# Reading a nanobody interface on an SseB family protein

The surface this nanobody covers on its target, an SseB family protein from Lachnospira, is a patchwork of helix, strand and loop. A tryptophan-bearing loop lies within the patch, along with part of a helix and a strand that runs into an acidic loop. All structures and outcomes here are computed rather than measured, so read every effect on binding as a prediction.

Target sequence: MSGNKEQIDVSLIGNDKIEEAIVNIQKEPTEENLVRALSIVRHRMNDKGQLIIAVEPPLPDGKLNLKVIKTEDGQMWWIAYTSFDEELKGADNIKSTFLTDIDKLLNSALQVDEISGIIINPWNKTLMIDKELIKIIIGKE

Starting nanobody (VHH) sequence: QVQLQESGGGLVQAGGSLRLSCAASGSIISGGNVTWYRQAPGKQREWVATMLYFGRAFYASSVEGRFTLSRDNAKNTVYLQMNSLKPEDTAVYYCNLMRGDDEYWGQGTQVTVSS

Computed backbone of the complex, before any changes:
């Protein structure tokens, strides 16, 4: 019985600040509130914060195969969640999840040409972070 | 209190079109994610499509290319345009609104596609 949800949630606890920032965007969609949300993601990243990712079976070459969504313009986005509550709001087709460091996820997304970025919480409290925003968060912009 | 009302369902021949509406009783559609689900008798509820609060949309593979979401903020309404309808699209369609910590459901609208 390893992986008690309470123990896993310790690494996720600070993510409530990300969710609060997104709710503020939902209430008032201003550039200031977006910049504040990105700053909070950066602080979580610097504090070794984690996100939940959904994965598909590994690719034959052993590469991590993250679950994606495709938006109406054909862009592909890696899915991440701030909490298991957010993960559970969606469809029932997610089979495997892992915790990953925010810095690892963001840096990995920059190396994959096939995706446009990361979507956090696609069902509610949603933040889409394209590669330009990723560069800003990690400090390369 | 916010209430959601679906409308636009009905009986249609295969290959036909319908447009469903999800109207909220407050000016909150623009601040929430609107998701359409459907449920046929004896089956589990199935995700159909989501319109994100900032206007992006994504779709289940079973409806991609046939269904299109749009939003009219002035009317506080999200539309689901359903084209090239098939008998397997027959279901009760529900809209769901998630806005921060709040979740709302409509009562559903029946779509029946005859062959």
């Amino acid at each position: 019985m390893s992986g008690n949800k309470e123990q896993i949630d310790v690494s996720l606890i600070g993510n409530d600040k990300i969710e609060e920032a997104i709710v503020n965007i939902q209430k008032e969609p201003t550039e200031e509130n977006l910049v504040r949300a990105l700053s909070i993601v950066r602080h979580r990243m610097n504090d070794k914060g984690q996100l939940i990712i959904a994965v598909e079976p590994p690719l034959p070459d052993g590469k991590l195969n993250l679950k994606v969504i495709k938006t109406e313009d054909g862009q592909m986005w890696w899915i991440a969640y701030t909490s298991f509550d957010e993960e559970l709001k969606g469809a029932d087709n997610i089979k495997s999840t892992f915790l990953t460091d925010i810095d690892k996820l963001l840096n990995s997304a920059l190396q994959v040409d096939e995706i446009s970025g990361i979507i956090i919480n696609p069902w509610n409290k949603t933040l889409m972070i394209d590669k330009e925003l990723i560069k800003i968060i990690i400090g390369k912009e | 209190q916010v209430q959601l009302q679906e409308s636009g369902g009905g009986l249609v021949q295969a290959g036909g079109s319908l447009r469903l509406s999800c109207a909220a009783s407050g000016s909150i559609i623009s601040g929430g994610n609107v998701t359409w689900y459907r449920q046929a008798p004896g089956k589990q509820r199935e995700w159909v499509a989501t319109m994100l609060y900032f206007g992006r949309a994504f779709y289940a593979s079973s409806v991609e290319g046939r269904f299109t979401l749009s939003r009219d903020n002035a009317k506080n309404t999200v539309y689901l345009q359903m084209n090239s309808l098939k008998p397997e699209d027959t279901a009760v369609y529900y809209c769901n609104l998630m806005r921060g910590d709040d979740e709302y459901w409509g009562q559903g609208t029946q779509v029946t596609v005859s062959s």

Residues are numbered sequentially along each chain, not by an antibody scheme. Each design mutates the running best and is compared with it, beginning with the starting nanobody.

## Design 1: Y53F

Binder Y53, in CDR2, rests against target I25, Q26 and T126 and hydrogen bonds to the T126 backbone. What happens when phenylalanine keeps the ring but drops the hydroxyl?

Result: Predicted binding is much weaker. The calculation finds no reliable bound arrangement, so there are no new contacts to read. Since only the hydroxyl is removed, its bond to the target backbone is probably an important anchor.

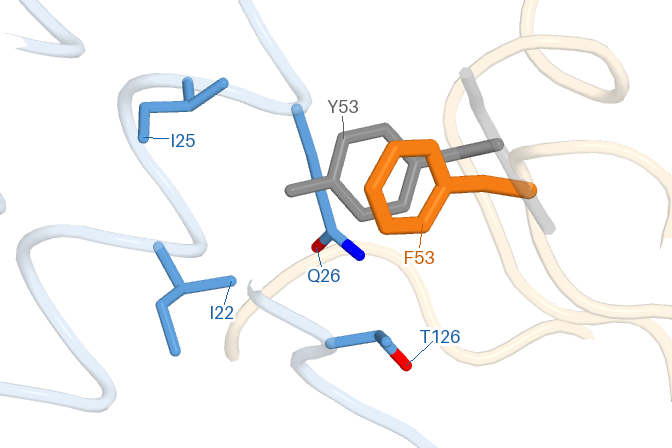
Y53F near target I22, I25, Q26 and T126, with the old side chain in gray, the new one in orange and target residues in blue. Only one of the repeated predictions is pictured each time, with dashes for its possible hydrogen bonds; the text counts only contacts that most of the models share.

## Design 2: Y53R

Arginine is long, positively charged and able to donate hydrogen bonds. How does it fare in place of binder Y53, against target I25, Q26 and T126?

Result: The mutation is strongly disfavored by the calculation, and the binder's placement is uncertain. A hydrogen-bond donor alone seems insufficient. The site likely suits a rigid ring that fills the space while aiming its donor at the backbone.

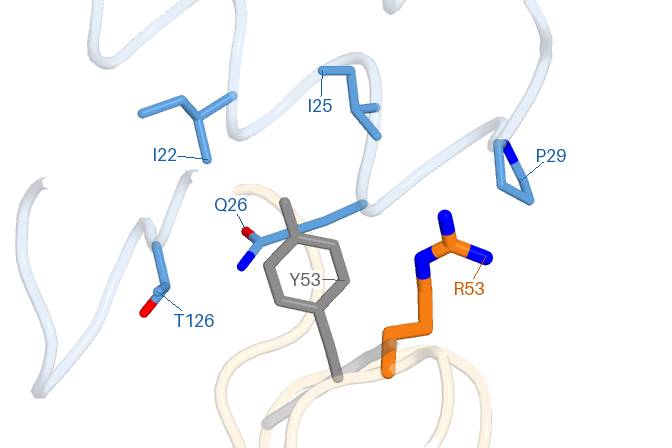
Y53R with target I22, I25, Q26, P29 and T126.

## Design 3: T50S

Binder T50, in CDR2, only grazes target P122 and W123. What follows when serine retains its hydroxyl and removes its methyl group?

Result: A large predicted loss follows, with no dependable model of the complex. The slight original contacts do not explain this. Threonine's branched side chain may help hold CDR2 or its neighbors in shape.

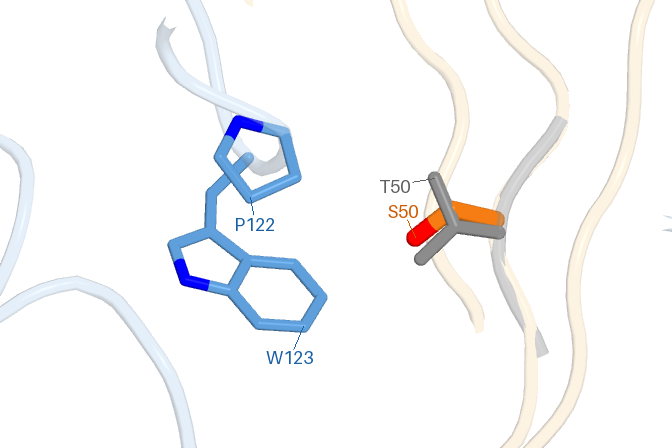
T50S beside target P122 and W123.

## Design 4: G31M

Binder G31, in CDR1, makes marginal contact with target Q26. What does methionine's long, nonpolar side chain do here?

Result: Predicted binding is weaker. M31 still only brushes Q26, so the added bulk provides no appreciable packing. It may also cost the loop a backbone shape that glycine adopts easily.

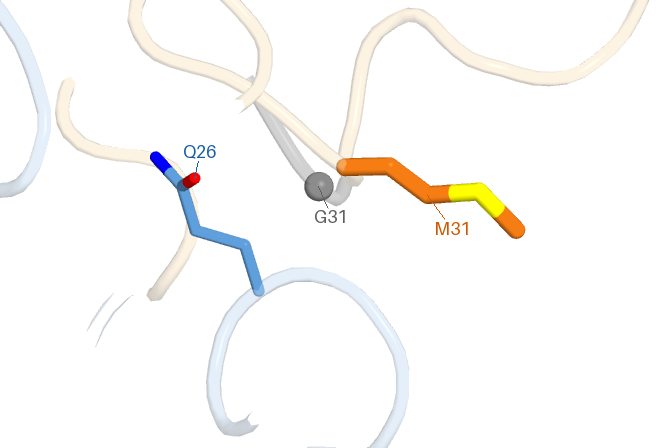
G31M beside target Q26.

## Design 5: G31E

Glutamate puts a negative charge and hydrogen-bond acceptors where binder G31 skims target Q26. How does this compare with the running best?

Result: This is a predicted loss. E31 hardly engages Q26. Because a nonpolar and a charged replacement fare alike, the likely problem is giving up glycine's small size or flexibility.

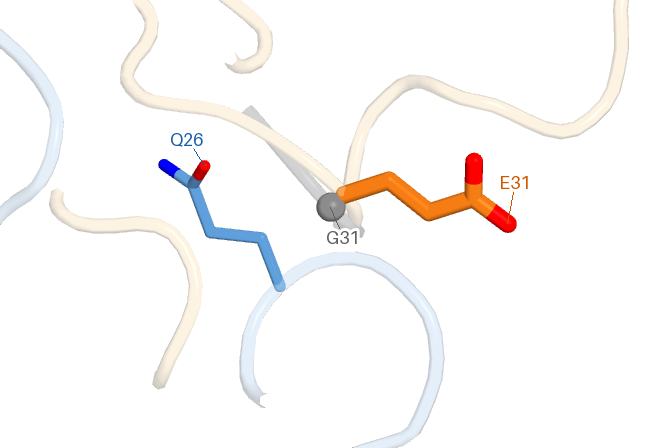
G31E beside target Q26.

## Design 6: A57M

Binder A57, in CDR2, meets target E72 through a backbone-to-backbone hydrogen bond. What changes when its methyl group is extended into a methionine side chain?

Result: Predicted binding is stronger, and A57M is carried forward in the new running best. M57 keeps the backbone pairing, adds a hydrogen bond from its backbone to E72, and packs against that residue. Neighboring binder R56 also gains packing and a salt bridge with E72.

Glutamate has a nonpolar stem beneath its charged tip. Methionine may lie along that stem and steady E72, leaving the tip available to arginine.

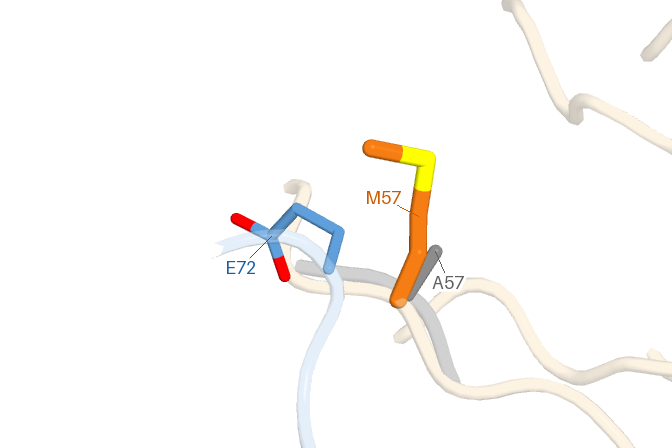
A57M beside target E72.

## Design 7: G31L

In the running best, which now carries A57M, the backbone of binder G31 hydrogen bonds to target Q26. What is the effect of placing a branched, nonpolar leucine here?

Result: The predicted loss is large. L31 has only glancing contact with Q26, and the hydrogen bond is gone. Together with G31M and G31E, this suggests that glycine lets CDR1 approach the target helix in a way larger residues hinder.

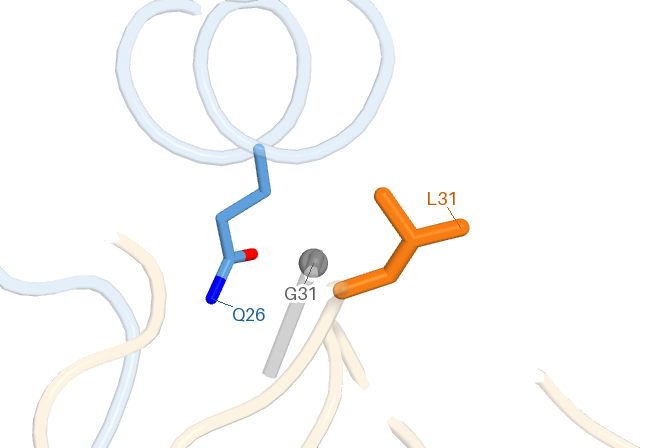
G31L beside target Q26.

## Design 8: N33L

Binder N33, in CDR1, hydrogen bonds to target T126 and the backbone of target W123. How does leucine, similar in size but nonpolar, behave in its place?

Result: Predicted binding is far weaker, and the binder cannot be placed with confidence. Leucine's side chain cannot form hydrogen bonds, so it would probably leave polar groups on this target loop without partners.

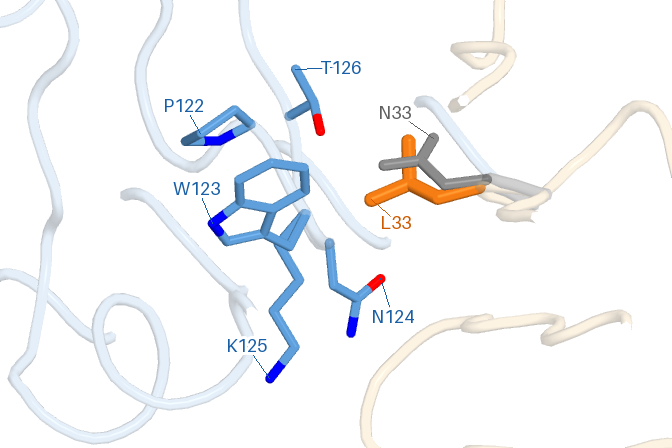
N33L laid onto the earlier design's pose, with target P122, W123, N124, K125 and T126.

## Design 9: R99W

Binder R99, in CDR3, lies just within reach of target Q26 and N124. What comes of exchanging its flexible, charged side chain for tryptophan's broad rings?

Result: The exchange is heavily disfavored by the calculation. W99 does pack against target K27, so the contacts alone do not account for the outcome. The rings may disturb CDR3, or arginine's charge may matter beyond its direct contacts.

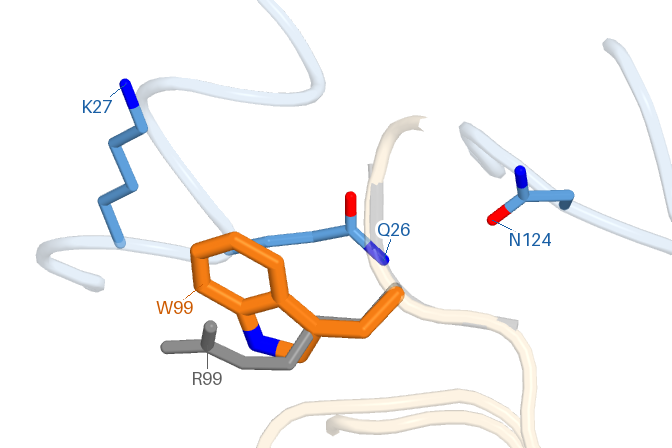
R99W with target Q26, K27 and N124.

## Design 10: R56I

Binder R56, in CDR2, forms salt bridges with target E72 and D73, hydrogen bonds to T71 and Q75, and lies against E72 and M128. What happens with a shorter, uncharged isoleucine?

Result: It brings a large predicted loss. I56 packs against T71 and M128, but the position's salt bridges and hydrogen bonds disappear. Binder G31 also loses its bond to target Q26, and binder M57 loses its added bond to E72. Nonpolar contact apparently cannot replace a positive charge that reaches this acidic loop.

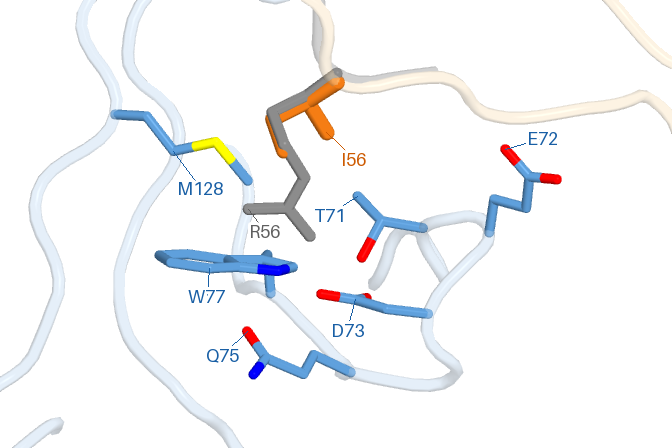
R56I with target T71, E72, D73, Q75, W77 and M128.

## Design 11: F54G

The ring of binder F54, in CDR2, sits against target M128. How does the design respond when glycine removes the side chain and frees the backbone?

Result: Predicted binding is much weaker, and no trustworthy bound structure emerges. Aromatic rings pair well with methionine, and losing that contact is a plausible cause. Glycine may also loosen the loop that positions binder Y53.

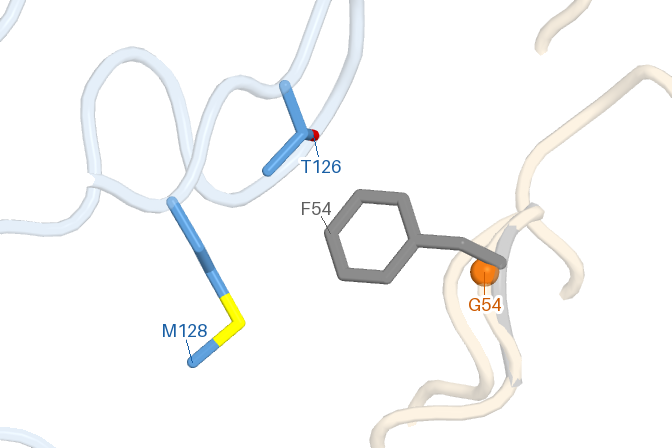
F54G laid onto the earlier design's pose, with target T126 and M128.

## Design 12: N33Q

Glutamine carries the same amide that binder N33 presents to target T126 and the W123 backbone. What does one extra carbon of reach do?

Result: The longer amide is strongly disfavored by the calculation, which leaves the binding arrangement unresolved. Read alongside N33L, this suggests that the position needs both polarity and asparagine's length, since hydrogen bonds depend closely on distance and angle.

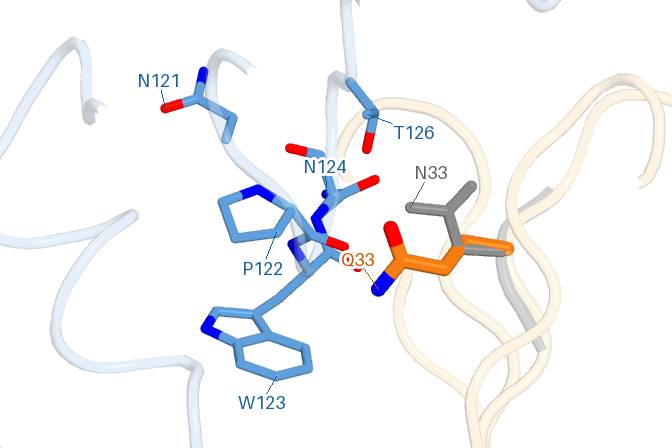
N33Q laid onto the earlier design's pose, with target N121, P122, W123, N124 and T126.

## Design 13: Y53E

Binder Y53 still contacts target I25, Q26 and T126 and bonds to the T126 backbone. How does a smaller, acidic glutamate fare there?

Result: The outcome is a large predicted loss, without a reliable pose to inspect. Charged glutamate offers neither a ring nor a side-chain donor. Phenylalanine, arginine and glutamate each lack at least one of these features, which suggests that tyrosine's combination matters.

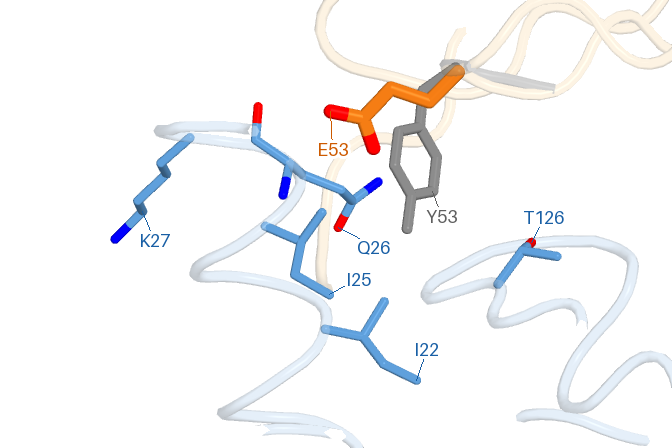
Y53E laid onto the earlier design's pose, with target I22, I25, Q26, K27 and T126.

## Design 14: G100L

Binder G100, in CDR3, uses its backbone to hydrogen bond with target Q26 and N124. What happens when it acquires a leucine side chain?

Result: Predicted binding is far weaker. L100 leans on target K27, and those backbone bonds vanish. Elsewhere, binder G31 loses its bond to target Q26, while binder W47 and Y53 lose their packing with target W123 and I25, respectively. Such scattered losses suggest that the bulk shifts the whole nanobody on its site.

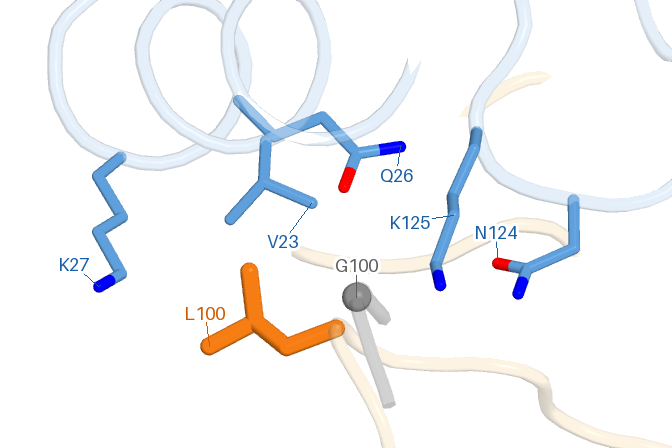
G100L with target V23, Q26, K27, N124 and K125.

## Design 15: F58M

Binder F58, in CDR2, covers a nonpolar patch formed by target I69, P122 and W123. What is the effect of trading its rigid ring for a slimmer, flexible methionine?

Result: The mutation gives a predicted gain and joins A57M in the running best. M58 packs against I69 and P122, though no longer W123. Binder W47 now reaches I69, and binder Y59 pairs its backbone with that of target K70 and rests against E72. The hydrogen bonds from binder G31 to target Q26 and from binder R56 to target Q75 are lost.

Methionine probably lets this stretch of the binder settle closer to the target strand, with the new contacts outweighing those given up.

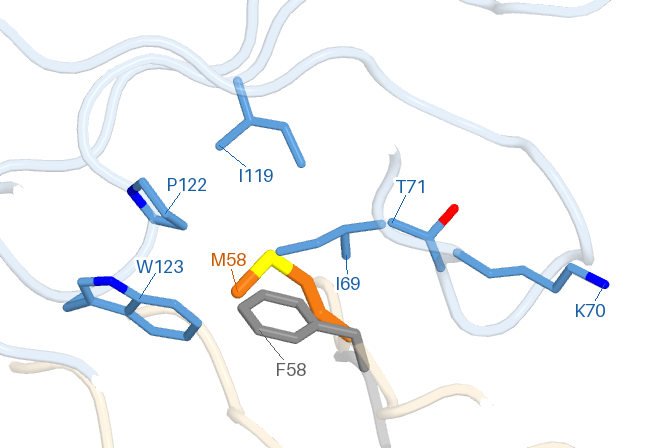
F58M with target I69, K70, T71, I119, P122 and W123.

## The final design: A57M/F58M

The overall best design is A57M/F58M. Its predicted binding is much stronger than that of the starting nanobody, and its interface is modeled with confidence.

Final sequence: QVQLQESGGGLVQAGGSLRLSCAASGSIISGGNVTWYRQAPGKQREWVATMLYFGRMMYASSVEGRFTLSRDNAKNTVYLQMNSLKPEDTAVYYCNLMRGDDEYWGQGTQVTVSS

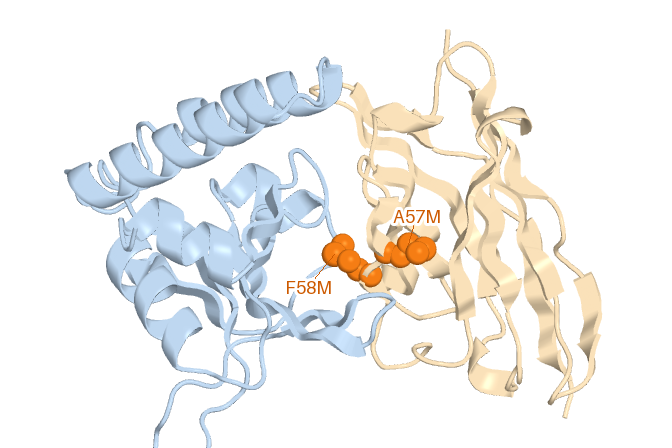
The whole final complex, with the target in pale blue, the binder in pale orange and the A57M/F58M side chains as orange spheres.

## What this target wants from a binder

The predictions favor an interface carried largely by CDR2. They favor tyrosine at binder position 53 to combine packing with a bond to the target T126 backbone, and phenylalanine over glycine at 54, against target M128. Arginine at 56 complements the target's acidic E72 and D73. Flexible, nonpolar methionines are preferred at 57, along target E72, and at 58, over target I69 and P122.

Around this core, the calculation favors the binder's short amide at N33 and its glycines at 31 and 100, near target Q26. It also prefers binder T50 and R99 to the replacements tried, despite their sparse contacts. Other contacts in the final model include binder Y37 and M98 with target K89, binder W47 with target I69 and W123, and a salt bridge from binder D101 to target K125, but no mutation tests their importance.

The predictions argue against adding bulk at those glycines, removing or displacing the hydrogen-bonding groups at binder positions 33 and 53, and replacing the charge at 56 with a nonpolar side chain. They favor nonpolar changes that preserve the central polar contacts and help neighboring binder residues engage the target from I69 to E72.